Interviewer: The target is a DUF1579 domain-containing protein from Dyella: MKTIAYVYAALLACSLASPAAMASVDGPHCTDAAHRQFDFFAGNWDAYDSAGKLLGHNRVEKAHDGCVLIEHWSGVEGESGTSLNIYDANRKVWNETWASSHGTLLTMEGGMRGQQMVMIGTHVEEDGRVALHRNIWTPMPDGVHQVWDYSLDGGQTWIVNYDGYLRPAKAPR

The starting design is a 68-residue minibinder: SSSSSGRNGKFGRVKGESSRPMTREELLIAISQVIRLIQRALDNPDDVSDETLANYFDALEKLLKQLE

The predicted pose of the binder on its target:
């Protein structure tokens, strides 16, 4: 009997909770437009090339009050990687840190250019050359287009590493 | 492979090389990152070979030329 009374009292207390009772809770964060610029990347995606060939699966979750996007990539050839994406408000830049099943660490910074998210990173190659890495995410009506290219000659010529079209996954993965 | 360091979607039906020039903002980001590589190498000279340090300066020079 006391247990049933606690359940009803708890339900009634939640329905009568005032804003003052909620004031002890740490409030929402990262709600401004700048922190939400990359929200279009969040989703449960299947990735295709321009010919419609499946490249992999990409689950991008919003975490920590929506302040962080966490990417989980799983390629059809067995490669995988994870990224953290956040707006660094004090420096007014977006950051992505990418870590892959190939042992690659790539840290990139950038921001919105028109409707595209553009990030640039450097990677020191095994032979000591500097690789410039560029990622461009474009929101589309049916998903997201991402192009990742790199340059081994200081940005004079570029080679495409990844060119994928993210579309909502048709089935749970 | 030295050319594939991320998501593995290289060279499907993409025609050869990307030819999009770097914007000023992209150049400034890249320049800043190469400067950090140089600063770390100068602070920790035993961690980086002379050849690798020369590669950092070469990358910086090529980026700076594109700002003109």

Where do they meet?

Designer: Mostly on the target's strands. The binder's long opening loop reaches target W73, W98, W148 and W158, while its two helices cover target I120, V124 and V130. All structures and binding outcomes here are computed, with no experiment behind them.

Interviewer: What does V34->R do, in the binder's first helix?

Designer: V34 only grazes target T122 and V130. This candidate is expected to be a much weaker binder. Arginine packs against V130, but the pose shifts and binder N55 loses target G128 and R129. A long, charged side chain probably fits this largely nonpolar spot poorly.

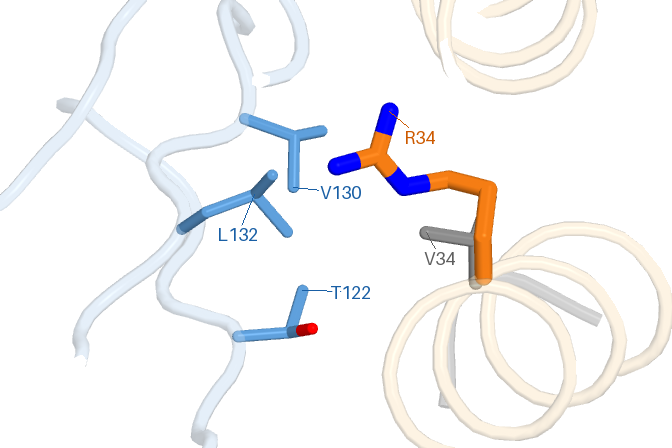
V34->R near target T122, V130 and L132, with the old side chain gray, the new one orange and target residues blue. Throughout, dashed lines are the polar contacts of just the one model drawn; a bond that most other predictions lack is treated as absent in the text.

Interviewer: And R20->I, in the loop?

Designer: R20 makes a backbone hydrogen bond to target R134, with their positive charges close together. Predicted binding is improved, so this becomes the running best. Isoleucine keeps the bond, and removing the repulsion plausibly explains the gain. Binder E26 also moves its salt bridge from target R134 to R113.

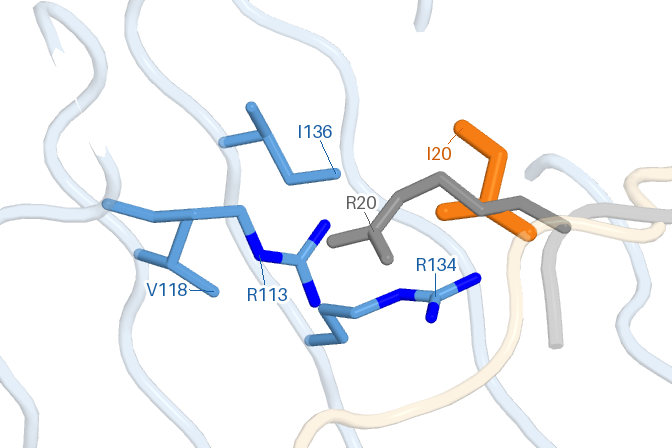
R20->I with target R113, V118, R134 and I136.

Interviewer: What about K62->Y, in the second helix?

Designer: K62 rests against target G154. By the model, the candidate is far less likely to bind. Tyrosine touches G154 and Q156, but the pose moves and binder K10 loses target E71 and W73. The rigid ring may be hard to accommodate against this target loop.

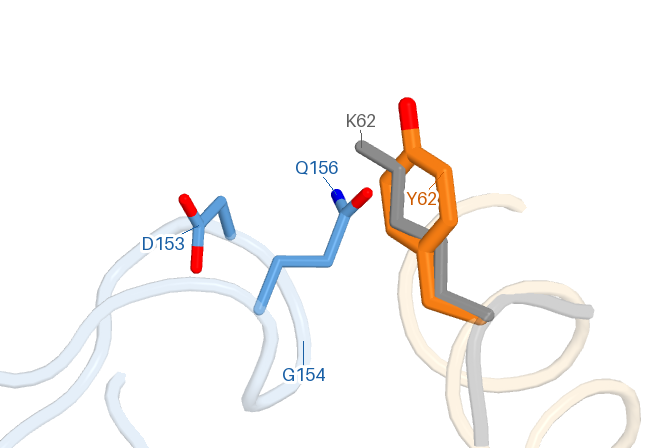
K62->Y with target D153, G154 and Q156.

Interviewer: Suppose R7->H, K10->M and R36->K come together?

Designer: Binder R7 and K10 both pair with target E71 and lie against tryptophans, while R36 sits near the positive target R91. Predicted binding is essentially unchanged, and the running best stays. In a shifted pose, H7 and M10 pack on target W148, perhaps offsetting the lost salt bridges. K36 remains near R91.

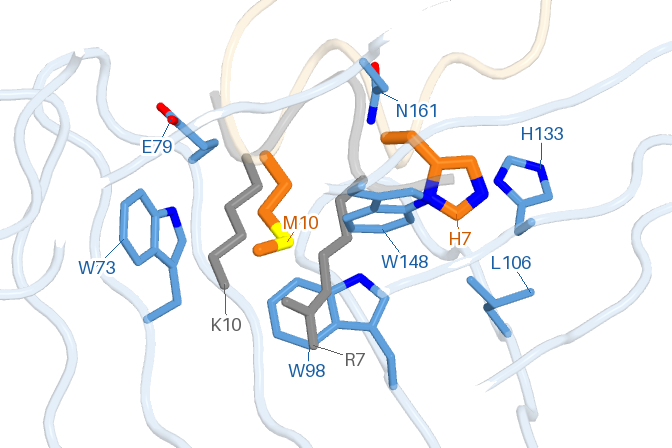
R7->H and K10->M with target W73, W98 and W148.

Interviewer: How do R7->A, I20->E and M22->F fare?

Designer: R7 pairs with target E71 and E96, I20 bonds to R134 through its backbone, and M22 lies on W158. The model expects a weaker binder. E20 gains a salt bridge to target R113, F22 adds I120, and A7 meets Y150. However, the pose shifts and binder S18 loses its hydrogen bonds to target D149 and W158. That may be the cost, though no single swap can be blamed.

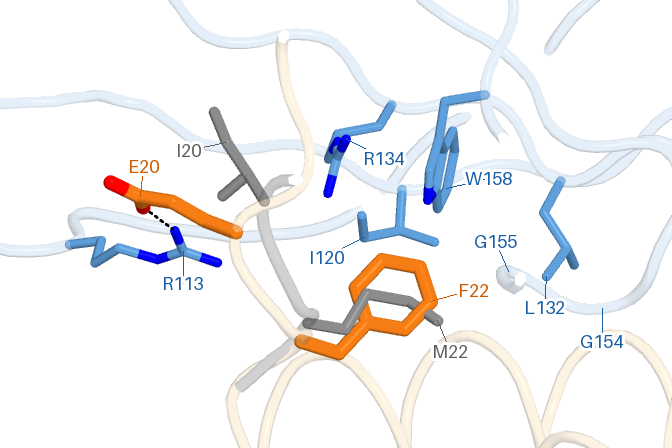
I20->E and M22->F with target R113, I120, R134 and W158.

Interviewer: What happens with E26->K, in the first helix?

Designer: E26 forms a salt bridge with target R113 and packs against V118 and I120. Predicted binding is sharply reduced, and the model cannot place the binder with confidence. Reversing the charge near target R113 and R134 probably turns attraction into repulsion.

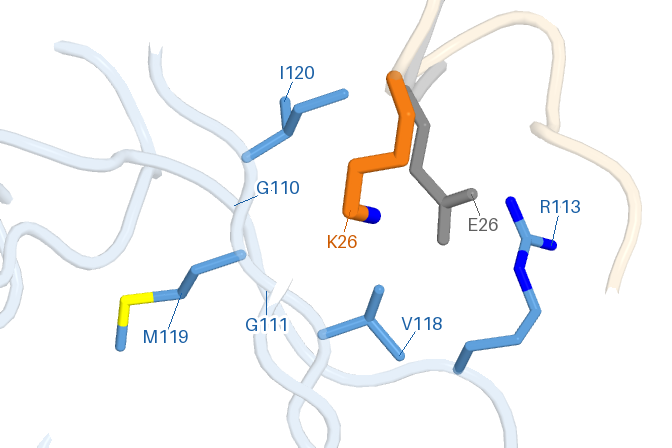
E26->K with target R113, V118 and I120.

Interviewer: And L63->T, in the second helix?

Designer: L63 just brushes target L132 and G154. Predicted binding holds steady, so the swap is not kept. Threonine touches them just as lightly, suggesting that little depends on this side chain.

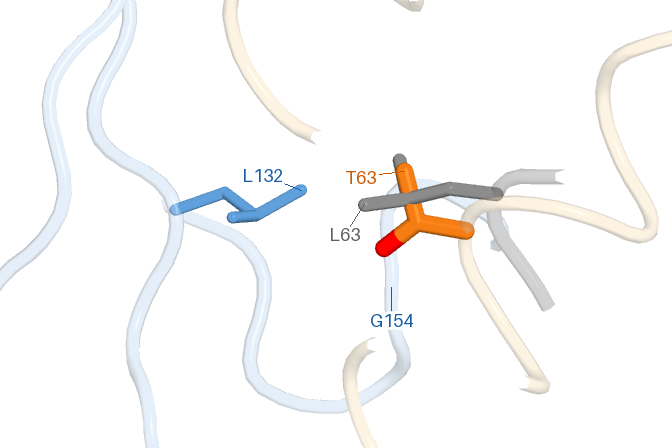
L63->T with target L132 and G154.

Interviewer: What does R7->A do alone?

Designer: It removes salt bridges to target E71 and E96 and packing on W98 and W148. The candidate is about as likely to bind, by the model, and is set aside. Alanine settles against target H123 and H133, and nearby binder residues find E125 and Y150. The loop seems to compensate by rearranging.

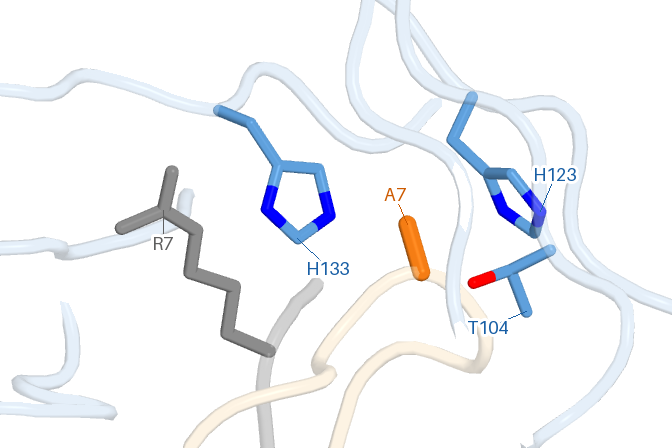
R7->A with target T104, H123 and H133, the old binder laid onto the new pose.

Interviewer: And R36->K alone?

Designer: R36 has a like-charged neighbour in target R91. Predicted binding is unchanged, as is the running best. Lysine keeps the charge and makes no lasting contact, so this position probably contributes little.

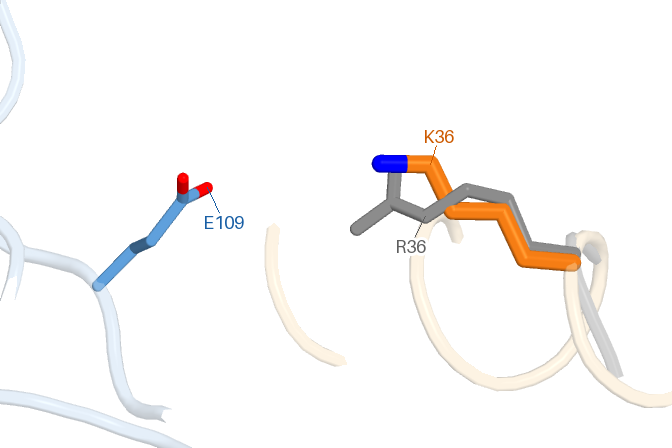
R36->K with target E109.

Interviewer: What about R7->A with N8->F and Y56->A?

Designer: R7 has its salt bridges and tryptophan contacts, N8 hardly reaches target N161, and Y56, in the second helix, covers V124 and V130. This is expected to be a stronger binder, and all three swaps join I20 in the running best. F8 nestles among target T104, L106, H123, H133 and W148. A7 makes a backbone hydrogen bond to H102, and A56 only skims V130. Burying the F8 ring is a plausible explanation, since R7->A alone is neutral, but N8->F is not separated from its companions.

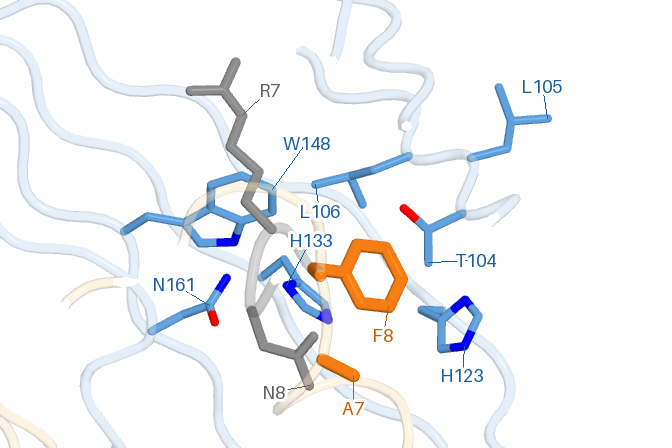
N8->F and R7->A with target T104, L106, H123, H133 and W148.

Interviewer: How does the loop take S3->L, G6->W and G9->N?

Designer: S3 hydrogen-bonds to target E125. The glycines make only glancing contacts, G6 near target Y150 and G9 near W98. Predicted binding is reduced. L3 meets target L152, W6 packs on H133 and Y150, and N9 bonds to T104, but binder S4 and S5 lose their backbone bonds to E125. Larger residues may distort a loop that relies on glycine's flexibility.

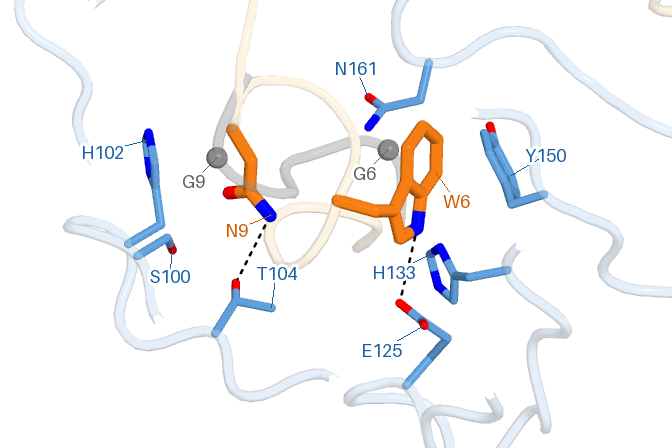
G6->W and G9->N with target T104, E125, H133 and Y150.

Interviewer: And A7->S, N55->D and Q66->T?

Designer: The old residues hydrogen-bond to target H102, G128 and G154, respectively. The model finds binding about equally likely, so none is carried forward. S7 keeps H102, while D55 bonds to target V130 and T66 to Q156, apparently an even trade. Binder S4 and S5 lose bonds to target E125 here too, so that loss need not be costly.

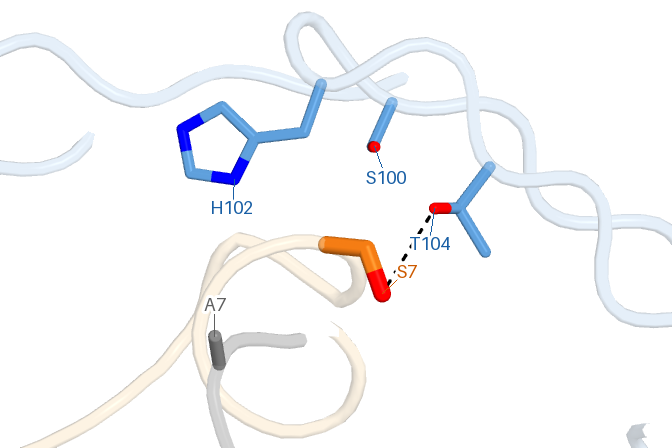
A7->S with target S100, H102 and T104, the old binder laid onto the new pose.

Interviewer: What comes of S5->A, Q33->L and T52->S?

Designer: S5 bonds to target E125 and H133, Q33 to E109, and T52 to G128 while touching V124. Predicted binding stays level, leaving the running best in place. A5 keeps its backbone bond to E125, S52 nearly loses contact, and L33 packs on target E109, I120, G121 and T122. Added packing may balance the missing hydrogen bonds.

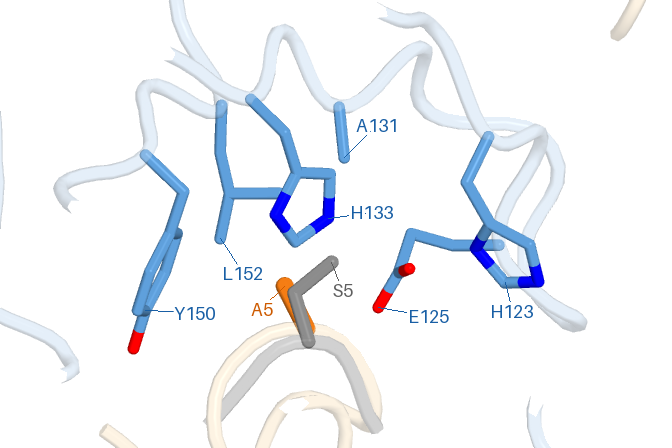
S5->A with target E125, H133 and Y150.

Interviewer: What about K10->L, F11->M and E25->R?

Designer: K10 pairs with target E71 amid W73, W98, W148 and Y162. F11 lies on E79 and H102, and E25 pairs with R113. The candidate is expected to be a weaker binder. The pose shifts, L10 and M11 make little or no contact, and R25 bonds to the backbone of target K92. Losing both charge pairing and aromatic packing probably hurts, though each swap's share is unknown.

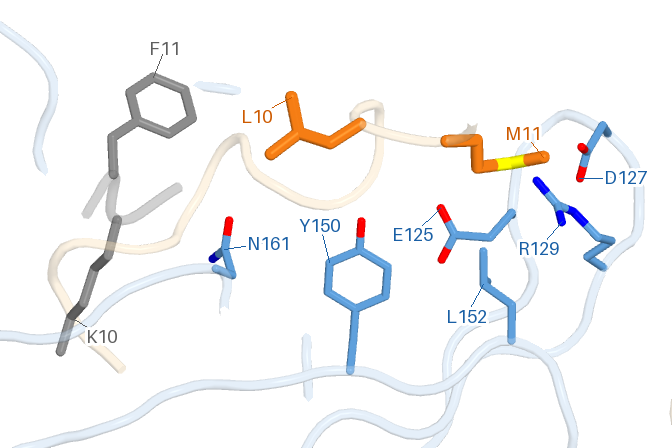
K10->L and F11->M with target E125, D127, R129 and Y150, the old binder laid onto the new pose.

Interviewer: And F11->Y, R13->L and N55->Q?

Designer: F11 rests on target E79 and H102, R13 skims K53, L55 and E77, and N55 bonds to G128. By the model, this one is less likely to bind. In an altered pose, Y11 moves to target E77, L13 scarcely touches N161, and Q55 engages R129 and V130. Displacement of the loop may be responsible, but the contacts single out no swap.

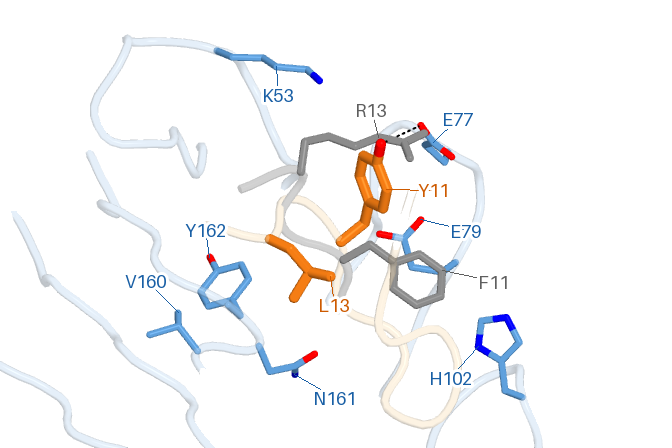
F11->Y and R13->L with target K53, E77, E79 and H102.

Interviewer: How about S5->A, A7->L and A56->F?

Designer: S5 bonds to target E125 and H133, A7 bonds to H102, and A56 grazes V130. Predicted binding is much the same, and the swaps are dropped. A5 and L7 make only faint contacts, while F56 restores aromatic packing on target V124 and V130. Those effects may cancel.

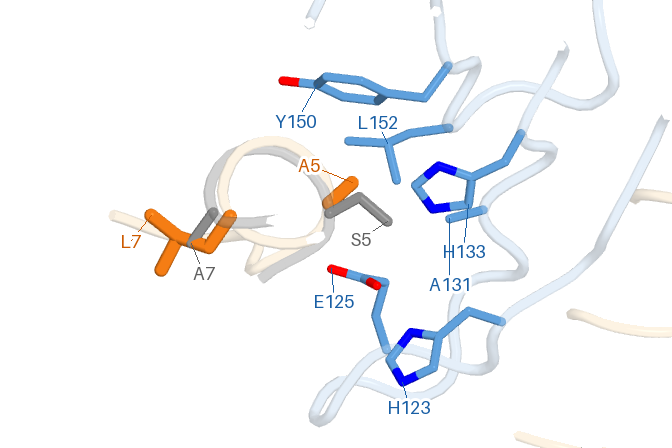
S5->A and A7->L with target H123, E125, H133 and Y150.

Interviewer: Which design comes out best overall?

Designer: The one carrying R7->A, N8->F, R20->I and Y56->A, which is predicted to bind more strongly than the start, with a confidently modelled interface: SSSSSGAFGKFGRVKGESSIPMTREELLIAISQVIRLIQRALDNPDDVSDETLANAFDALEKLLKQLE

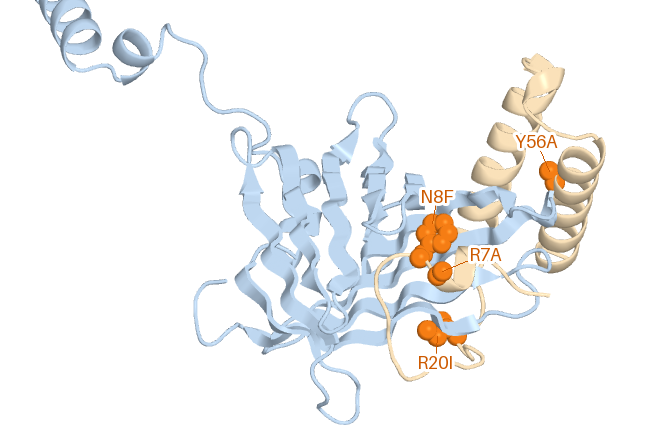
The final complex, with the target pale blue, the binder pale orange and side chains that differ from the start as orange spheres.

Interviewer: So what does this target want from a binder?

Designer: The predictions favor an acidic residue at binder position 26, near target R113 and R134, and an uncharged, hydrophobic one at 20, beside R134 and I136. Those have single-swap support. Combined swaps more tentatively favor an aromatic ring at 8, among target L106, H123, H133 and W148, lysine at 10 facing E71, and phenylalanine at 11. Binder S18 holds target D149 and W158, while I29 and L37 supply nonpolar packing against I120, V124 and V130.

Binder positions 7, 36 and 63 look more tolerant. The predictions argue against lysine at 26, arginine at 34, tyrosine at 62 and, less certainly, enlarging the loop glycines. New contacts alone are a poor guide, since several candidates gain them while shifting the pose and losing predicted binding.